# Antibody Fv variants against a TusA family sulfurtransferase

The target is a TusA family sulfurtransferase from Candidatus Desantisbacteria.

Target sequence: MKVNATLDAVGLYCPVPVMLTTEKMKELKKGDTLEILTDDPDSLEDIPNWCKIADHRFLKIARENGIYRFYLQKESIDESN

Starting Fv, numbered sequentially along each chain: VH: QVQLQESGPGLVKPSETLSLTCTVSGFLDRGNLFHWVRQAPGKGLEWLGVILPDGKAFYNTPFTSRLTISVDTSKNQFSLKLSSVTAADTAVYYCARFEIDGTPHWGQGTLVTVSS VL: EIVLTQSPDFQSVTPKEKVTITCRASQSVSSRLHWYQQKPDQSPKLLIKHASTLESGIPSRFSGSGSGTDFTLTINSLEAEDAATYYCQQYKQFPLTFGQGTKLEIK

Predicted starting complex, target first:
């Protein structure tokens, strides 16, 4: 999967990973894919929920060596201003 | 093992800027979140904000226009500046470090009095 | 913002009795809640993390339970040194918020 941006939130705990995801998405354009790395298990609830509320597309999640990798696609553009 | 020490003036005049520094002894990395919390005399605890070692900060809503938190990783320090203070800003100010497992370590606290 | 409401505000208790303090959140915080003890002129001391996990070095007479919106701190067989103010704190979202506190005194 091609990724337009990566957010490294490893070592950070709730609520920081989802807060950083929110801020990173503001920098992206519609259609961009964001990869998010986290080892915080609370992100399993927080990131998909945020993605749904913010009206973005949840593509997939993978786990490797205790790291969760979330793949989201920006759909909503009503975030700045 | 990790120790936090608040420092700064104990008396600040109304309308001026309250400025505090927290010095952290021990390991400082990106996984450590540094918070400021205050407690007015006889009152409860109020969260002011948090800063990551890379300088990203999040502030409590009432303070977004007056509060700046900053970090100097080369000195293991993070700072608080609160502008336009009034008597309502009189409080004990705590710095706190949260470990990666969420365990907080609190400084001793420093009383700041806002008075003419 | 998530408001935490503790009950009672104040309790006077005989030593060796069981004490229960509740914390109710205005919306679900899952299990992302800490309990602190604060004595006069001291910084807050962590007792219970993640709703129910006893912090290292804290006496086993302290316990926490609950999830979602309703949480309880229990002290089984109160000791004199447990006279303090107790706070709950959520970390589900920013701003981090605290309950208003429960002052516990010894008769």
């Amino acid at each position: 999967m091609k990724v337009n941006a990566t957010l490294d939130a490893v070592g950070l705990y709730c609520p920081v990973p989802v807060m950083l995801t929110t801020e990173k998405m503001k920098e992206l354009k519609k259609g961009d894919t964001l990869e998010i790395l986290t080892d915080d298990p609370d992100s399993l609830e927080d990131i998909p929920n945020w993605c749904k509320i913010a009206d973005h597309r949840f593509l997939k999640i993978a786990r490797e060596n205790g790291i969760y990798r979330f793949y989201l696609q920006k759909e909503s553009i009503d975030e700045s201003n | 093992q990790v120790q936090l020490q608040e420092s700064g003036p104990g008396l600040v005049k109304p309308s001026e800027t309250l400025s505090l520094t927290c010095t952290v002894s021990g390991f400082l990395d990106r996984g450590n979140l540094f918070h400021w919390v205050r407690q007015a005399p006889g009152k409860g605890l109020e969260w002011l904000g948090v800063i990551l070692p890379d300088g990203k900060a999040f502030y409590n809503t009432p303070f977004t226009s007056r509060l700046t938190i900053s970090v100097d990783t080369s000195k293991n320090q993070f700072s608080l500046k609160l502008s336009s203070v009034t008597a309502a800003d009189t409080a004990v100010y705590y710095c706190a470090r949260f470990e990666i497992d969420g365990t907080p370590h609190w400084g001793q606290g420093t009383l700041v009095t806002v008075s003419s | 913002e998530i408001v935490l409401t503790q009950s009672p505000d104040f309790q006077s208790v005989t030593p060796k009795e069981k004490v229960t303090i509740t914390c109710r959140a205005s919306q679900s915080v899952s299990s992302r809640l800490h309990w602190y003890q604060q004595k006069p002129d001291q910084s807050p001391k962590l007792l219970i993390k993640h709703a129910s996990t006893l912090e290292s070095g804290i006496p086993s007479r302290f316990s926490g339970s609950g999830s979602g919106t309703d949480f309880t701190l229990t002290i089984n067989s109160l000791e004199a040194e447990d006279a303090a103010t107790y706070y709950c704190q959520q970390y589900k979202q920013f701003p981090l918020t605290f309950g208003q506190g429960t002052k516990l005194e010894i008769k």

All structures and effects on binding come from a computer model, and none is measured.

## Light-chain loops and heavy CDR-H1

The first mutant changes light R to N at position 32 and light F to Y at position 94. In the starting design, the initial reference, light R32 forms salt bridges with target D42, E45 and D46 and rests against C14. Light F94 covers target P15, V16 and M19. The pair gives a predicted loss. The model cannot place this mutant reliably, so its contacts are unknown, and the missing positive charge is only a possible cause.

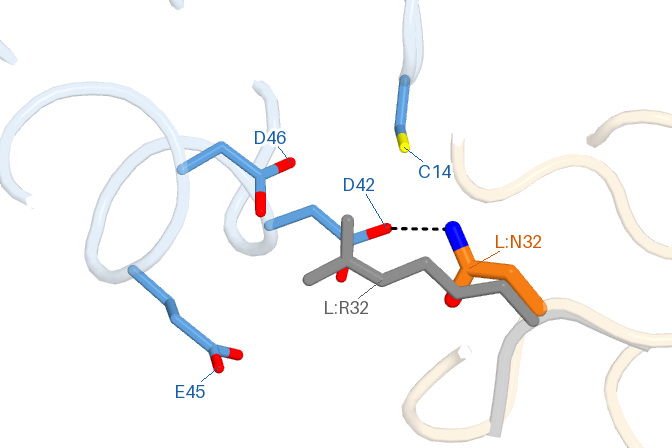
Light R to N at position 32 near target C14, D42, E45 and D46, with the old side chain gray, the new one orange and target residues blue. The close-ups each come from a single predicted structure, whose polar contacts are dashed; the description keeps to bonds found in a majority of the models.

Heavy R to K at position 30 replaces an arginine that pairs with target D8 and hydrogen-bonds to the backbone of D8 and V10. Predicted binding is about unchanged, and the reference stays. Lysine makes the same bonds, suggesting that either long, positive side chain serves.

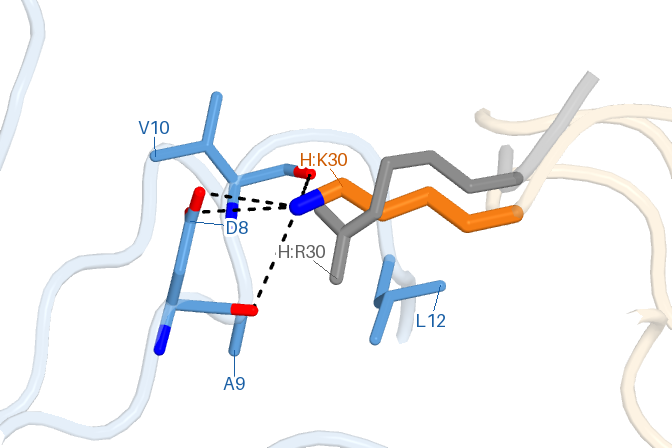
Heavy R to K at position 30, with target D8, A9, V10 and L12.

## Heavy CDR-H3

Heavy I to K at position 100 alters a residue that only grazes target G11 and Y13. A large predicted gain makes this mutant the reference. The lysine lies against target Y13 and forms a salt bridge with D39, while heavy F98 and E99 add backbone hydrogen bonds to Y13. Lysine probably fits because its carbon stem can meet the ring while its charged tip reaches the acid.

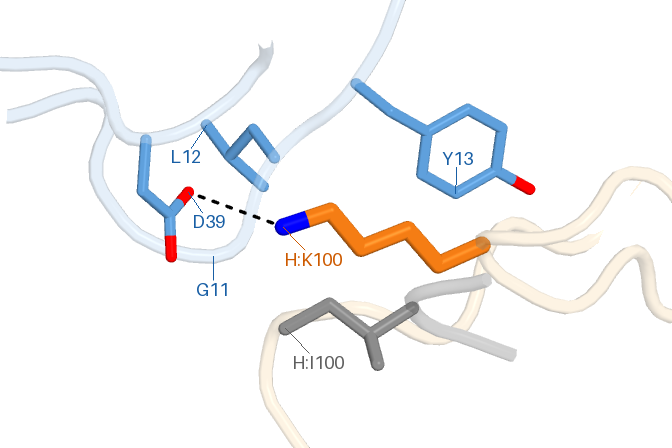
Heavy I to K at position 100, with target G11, L12, Y13 and D39.

Next, heavy K to R at position 100 exchanges the lysine that touches target Y13 and D39. The prediction holds level, so lysine stays. Arginine keeps the salt bridge but leans on target G11 and bonds to its backbone. The shared charge seems to matter more than the exact packing.

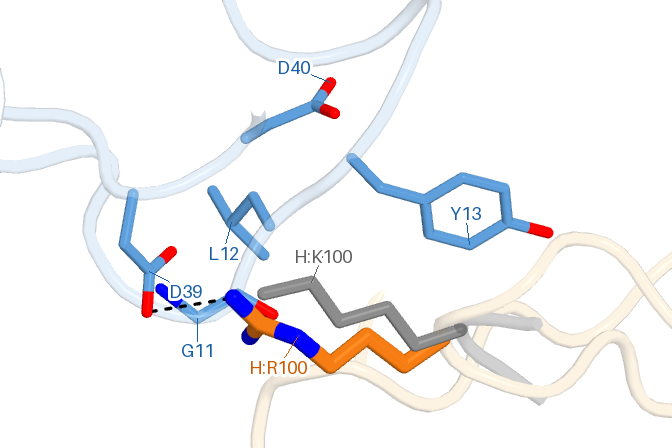
Heavy K to R at position 100, with target G11, L12, Y13, D39 and D40.

## The CDR1 loops and their surroundings

Heavy G to S at position 31 comes with light R to I at position 32. The glycine brushes target G11 and Y13, and the arginine engages D42, E45 and D46. The result is a large predicted loss. Serine makes only glancing contact, and isoleucine touches just target C14. Losing the arginine's salt bridges is the likely cause, despite a new one between light K92 and target D46, but neither substitution is tested alone.

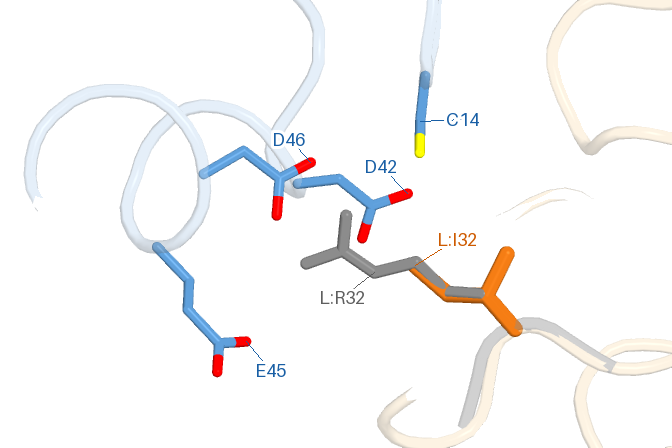
Light R to I at position 32, with target C14, D42, E45 and D46.

Another mutant combines heavy R to F at position 30 with heavy G to T at position 31. In the reference, the arginine bonds to target D8 and V10 and also lies against L12, while the glycine skims G11 and Y13. A large predicted loss follows. Phenylalanine finds no stable partner, and threonine hardly reaches target G11. The ring cannot replace arginine's polar bonds, which may explain the loss, though threonine could contribute.

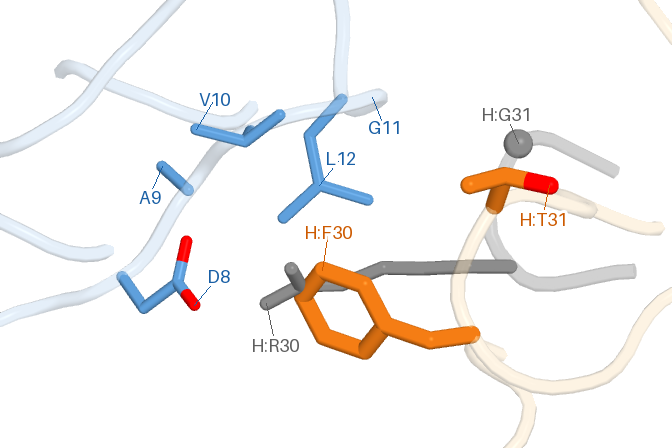
Heavy R to F at position 30 and G to T at position 31, with target residues D8 through L12.

Heavy R to N at position 30 is paired with heavy F to Y at position 98. The arginine holds target D8, V10 and L12, and the phenylalanine has a backbone hydrogen bond to Y13. Together they bring a predicted loss. Asparagine, short and neutral, makes no lasting contact. The new tyrosine rests on target Y13, but heavy E99 and K100 lose their hold on that residue, so either substitution could be responsible.

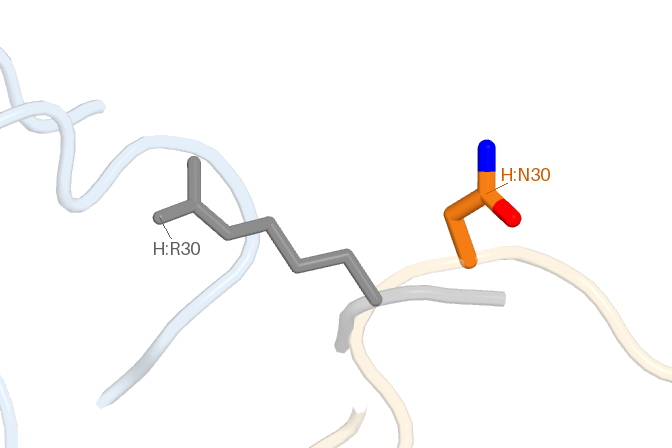
Heavy R to N at position 30, with the old binder overlaid on the new pose and no target residue near enough to draw.

Heavy R to L at position 30 changes only the residue touching target D8, V10 and L12. The predicted loss is large. Leucine does not engage the target, and new contacts from heavy L52 and light K92 fail to compensate. Since lysine is tolerated, this position appears to need a positive hydrogen-bond donor.

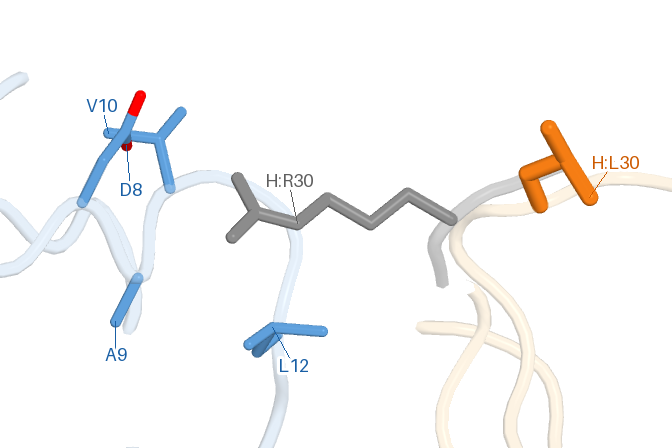
Heavy R to L at position 30, with target D8, A9, V10 and L12.

## Heavy CDR-H3 and the CDR1 loops

Heavy K to D at position 100 reverses the charge of the residue contacting target Y13 and D39. This yields a predicted loss. Aspartate only skims target G11 and Y13, probably because it is short and carries the same charge as D39.

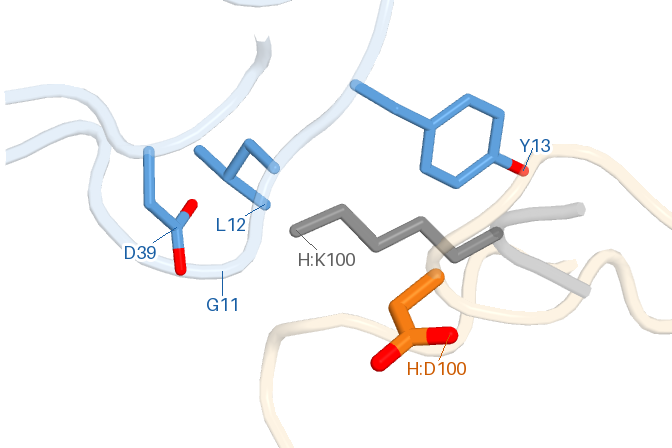
Heavy K to D at position 100, with target G11, L12, Y13 and D39.

Heavy F to I at position 34 affects a residue with no consistent target contact. The substitution is neutral in the prediction and is not kept. Isoleucine also stays off the target. Heavy F98 gains packing against target Y13 while heavy L33 leaves target V16, shifts that may offset each other.

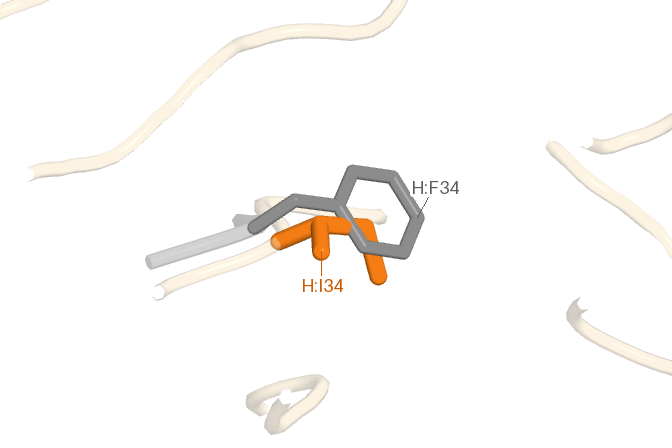
Heavy F to I at position 34, with no target residue near enough to draw.

Heavy F to S at position 98 removes the ring from a residue whose link to target Y13 is a backbone hydrogen bond. The mutant shows a predicted gain and becomes the reference. Serine has no stable target contact here, and light Y91 parts from target C14, so the contacts do not explain the gain.

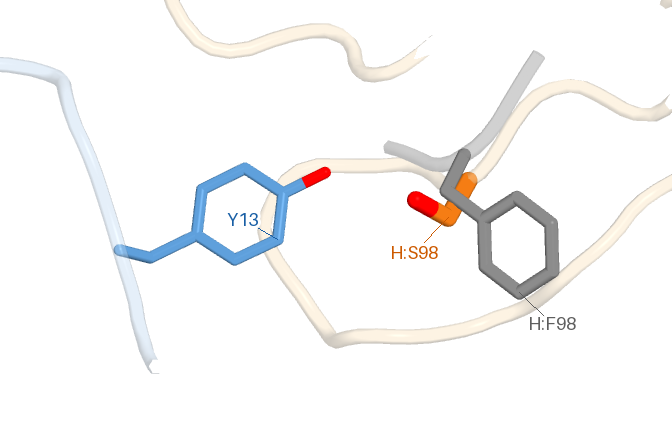
Heavy F to S at position 98, with target Y13.

Heavy R to G at position 30 is combined with heavy S to I at position 98. The arginine still holds target D8, V10 and L12, whereas the serine has no regular partner. The outcome is a predicted loss. Glycine gives up the arginine's contacts, while isoleucine meets target Y13 and light Y91 regains target C14. The other position 30 mutants suggest that the missing arginine matters, but isoleucine's share is unknown.

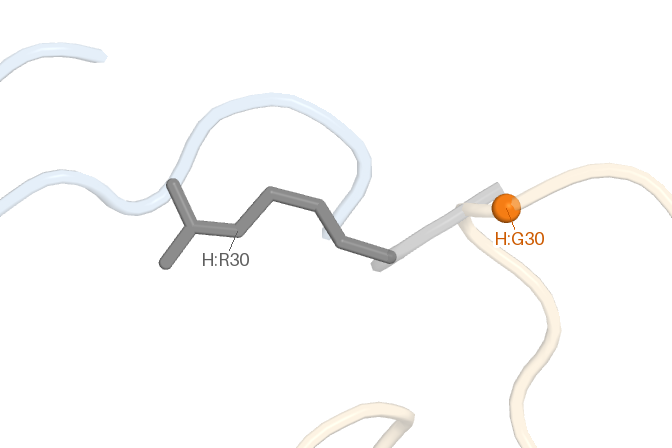
Heavy R to G at position 30, with the old binder overlaid on the new pose and no target residue near enough to draw.

Heavy F to I at position 34 returns, now alongside heavy S98, with the phenylalanine still off the target. Predicted binding scarcely moves, and the reference stands. Isoleucine makes no stable contact either. Elsewhere the changes seem to balance: heavy S98 bonds to target Y13, heavy F58 replaces heavy K56 against target L20, and heavy L33 leaves target V16.

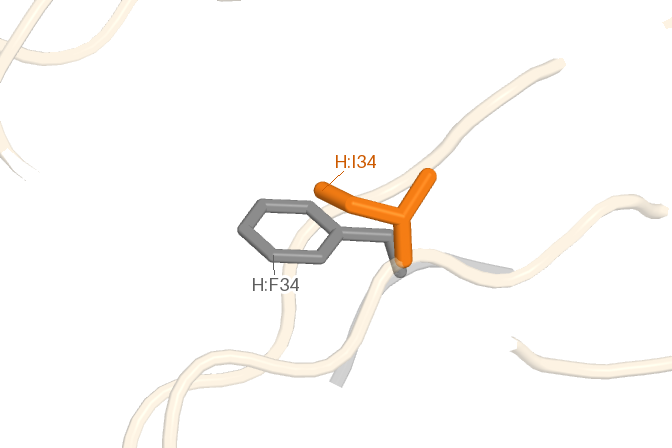
Heavy F to I at position 34, with no target residue within drawing range.

Heavy P to V at position 104 changes another residue that lacks a regular target partner. This brings a predicted gain, and valine is carried forward. It makes no stable contact itself, but the model shows heavy S98 bonded to target Y13, heavy K100 paired with target D39, and light Y91 against target C14. Removing proline's backbone constraint may let the loop settle better.

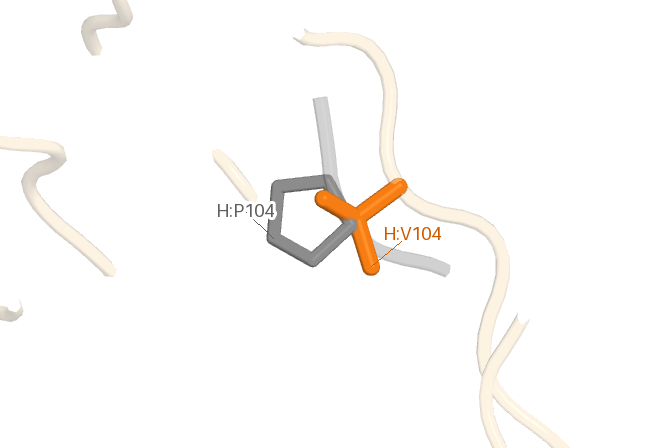
Heavy P to V at position 104, with no target residue near enough to draw.

Heavy K to L at position 100 replaces a lysine that now bonds to the backbone of target L12 as well as contacting Y13 and D39. The model predicts a loss. Leucine keeps only the Y13 packing, which suggests that hydrophobic contact cannot stand in for the charged tip.

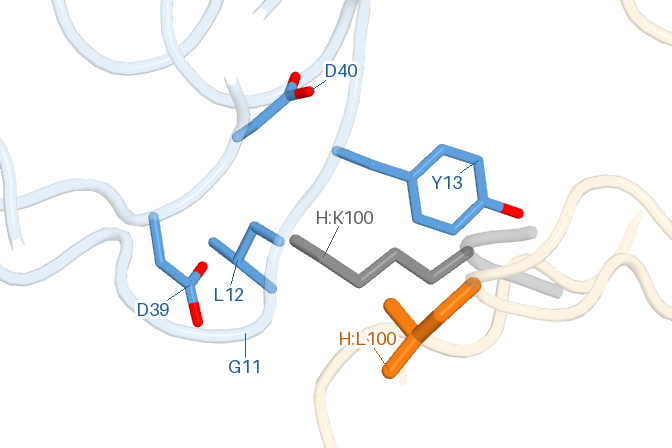
Heavy K to L at position 100, with target G11, L12, Y13, D39 and D40.

Heavy F to I at position 34 is joined by light V to I at position 29. Neither old residue touches the target consistently. With a predicted gain, the double mutant becomes the reference. Both isoleucines stay off the target, while heavy L52 gains contact with target L12 and heavy L33 loses target V16. These shifts offer no clear explanation. Heavy I34 alone is neutral in earlier references, but neither substitution is isolated in this one.

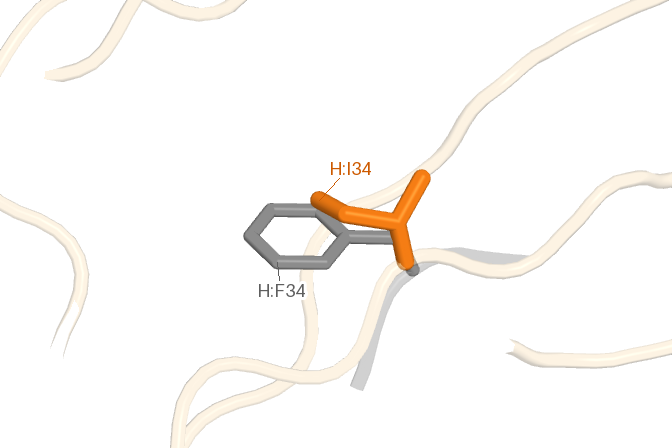
Heavy F to I at position 34, with no target residue close enough to show.

## The whole interface

The best design carries heavy I34, S98, K100 and V104 with light I29. It shows a large predicted gain over the start, and its interface is modelled with confidence.

Final Fv: VH: QVQLQESGPGLVKPSETLSLTCTVSGFLDRGNLIHWVRQAPGKGLEWLGVILPDGKAFYNTPFTSRLTISVDTSKNQFSLKLSSVTAADTAVYYCARSEKDGTVHWGQGTLVTVSS VL: EIVLTQSPDFQSVTPKEKVTITCRASQSISSRLHWYQQKPDQSPKLLIKHASTLESGIPSRFSGSGSGTDFTLTINSLEAEDAATYYCQQYKQFPLTFGQGTKLEIK

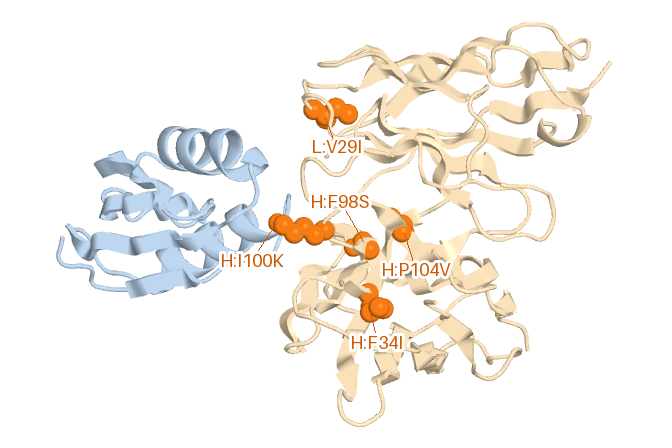
The final complex, with the target pale blue, the binder pale orange and side chains that differ from the start as orange spheres.

The predictions favor long, positive side chains facing the target's acids. Heavy position 30 pairs with target D8 and the nearby backbone, and heavy position 100 reaches target D39. Either R or K serves at both. Light R32 meets target D42, E45 and D46, although its replacements are tested only in double mutants.

Around these anchors, heavy G31, L33, S98 and E99 gather on target Y13, with serine preferred over phenylalanine at heavy position 98. Light Y91 and F94 and heavy L52 and F58 supply hydrophobic cover for target L12, C14, P15, V16 and M19. Heavy K56 pairs with target E23, and light S30 bonds to target E45. Away from direct contact, valine is favored over proline at heavy position 104.

The predictions argue against neutral side chains at any of the three charged anchors, and against an acid at heavy position 100.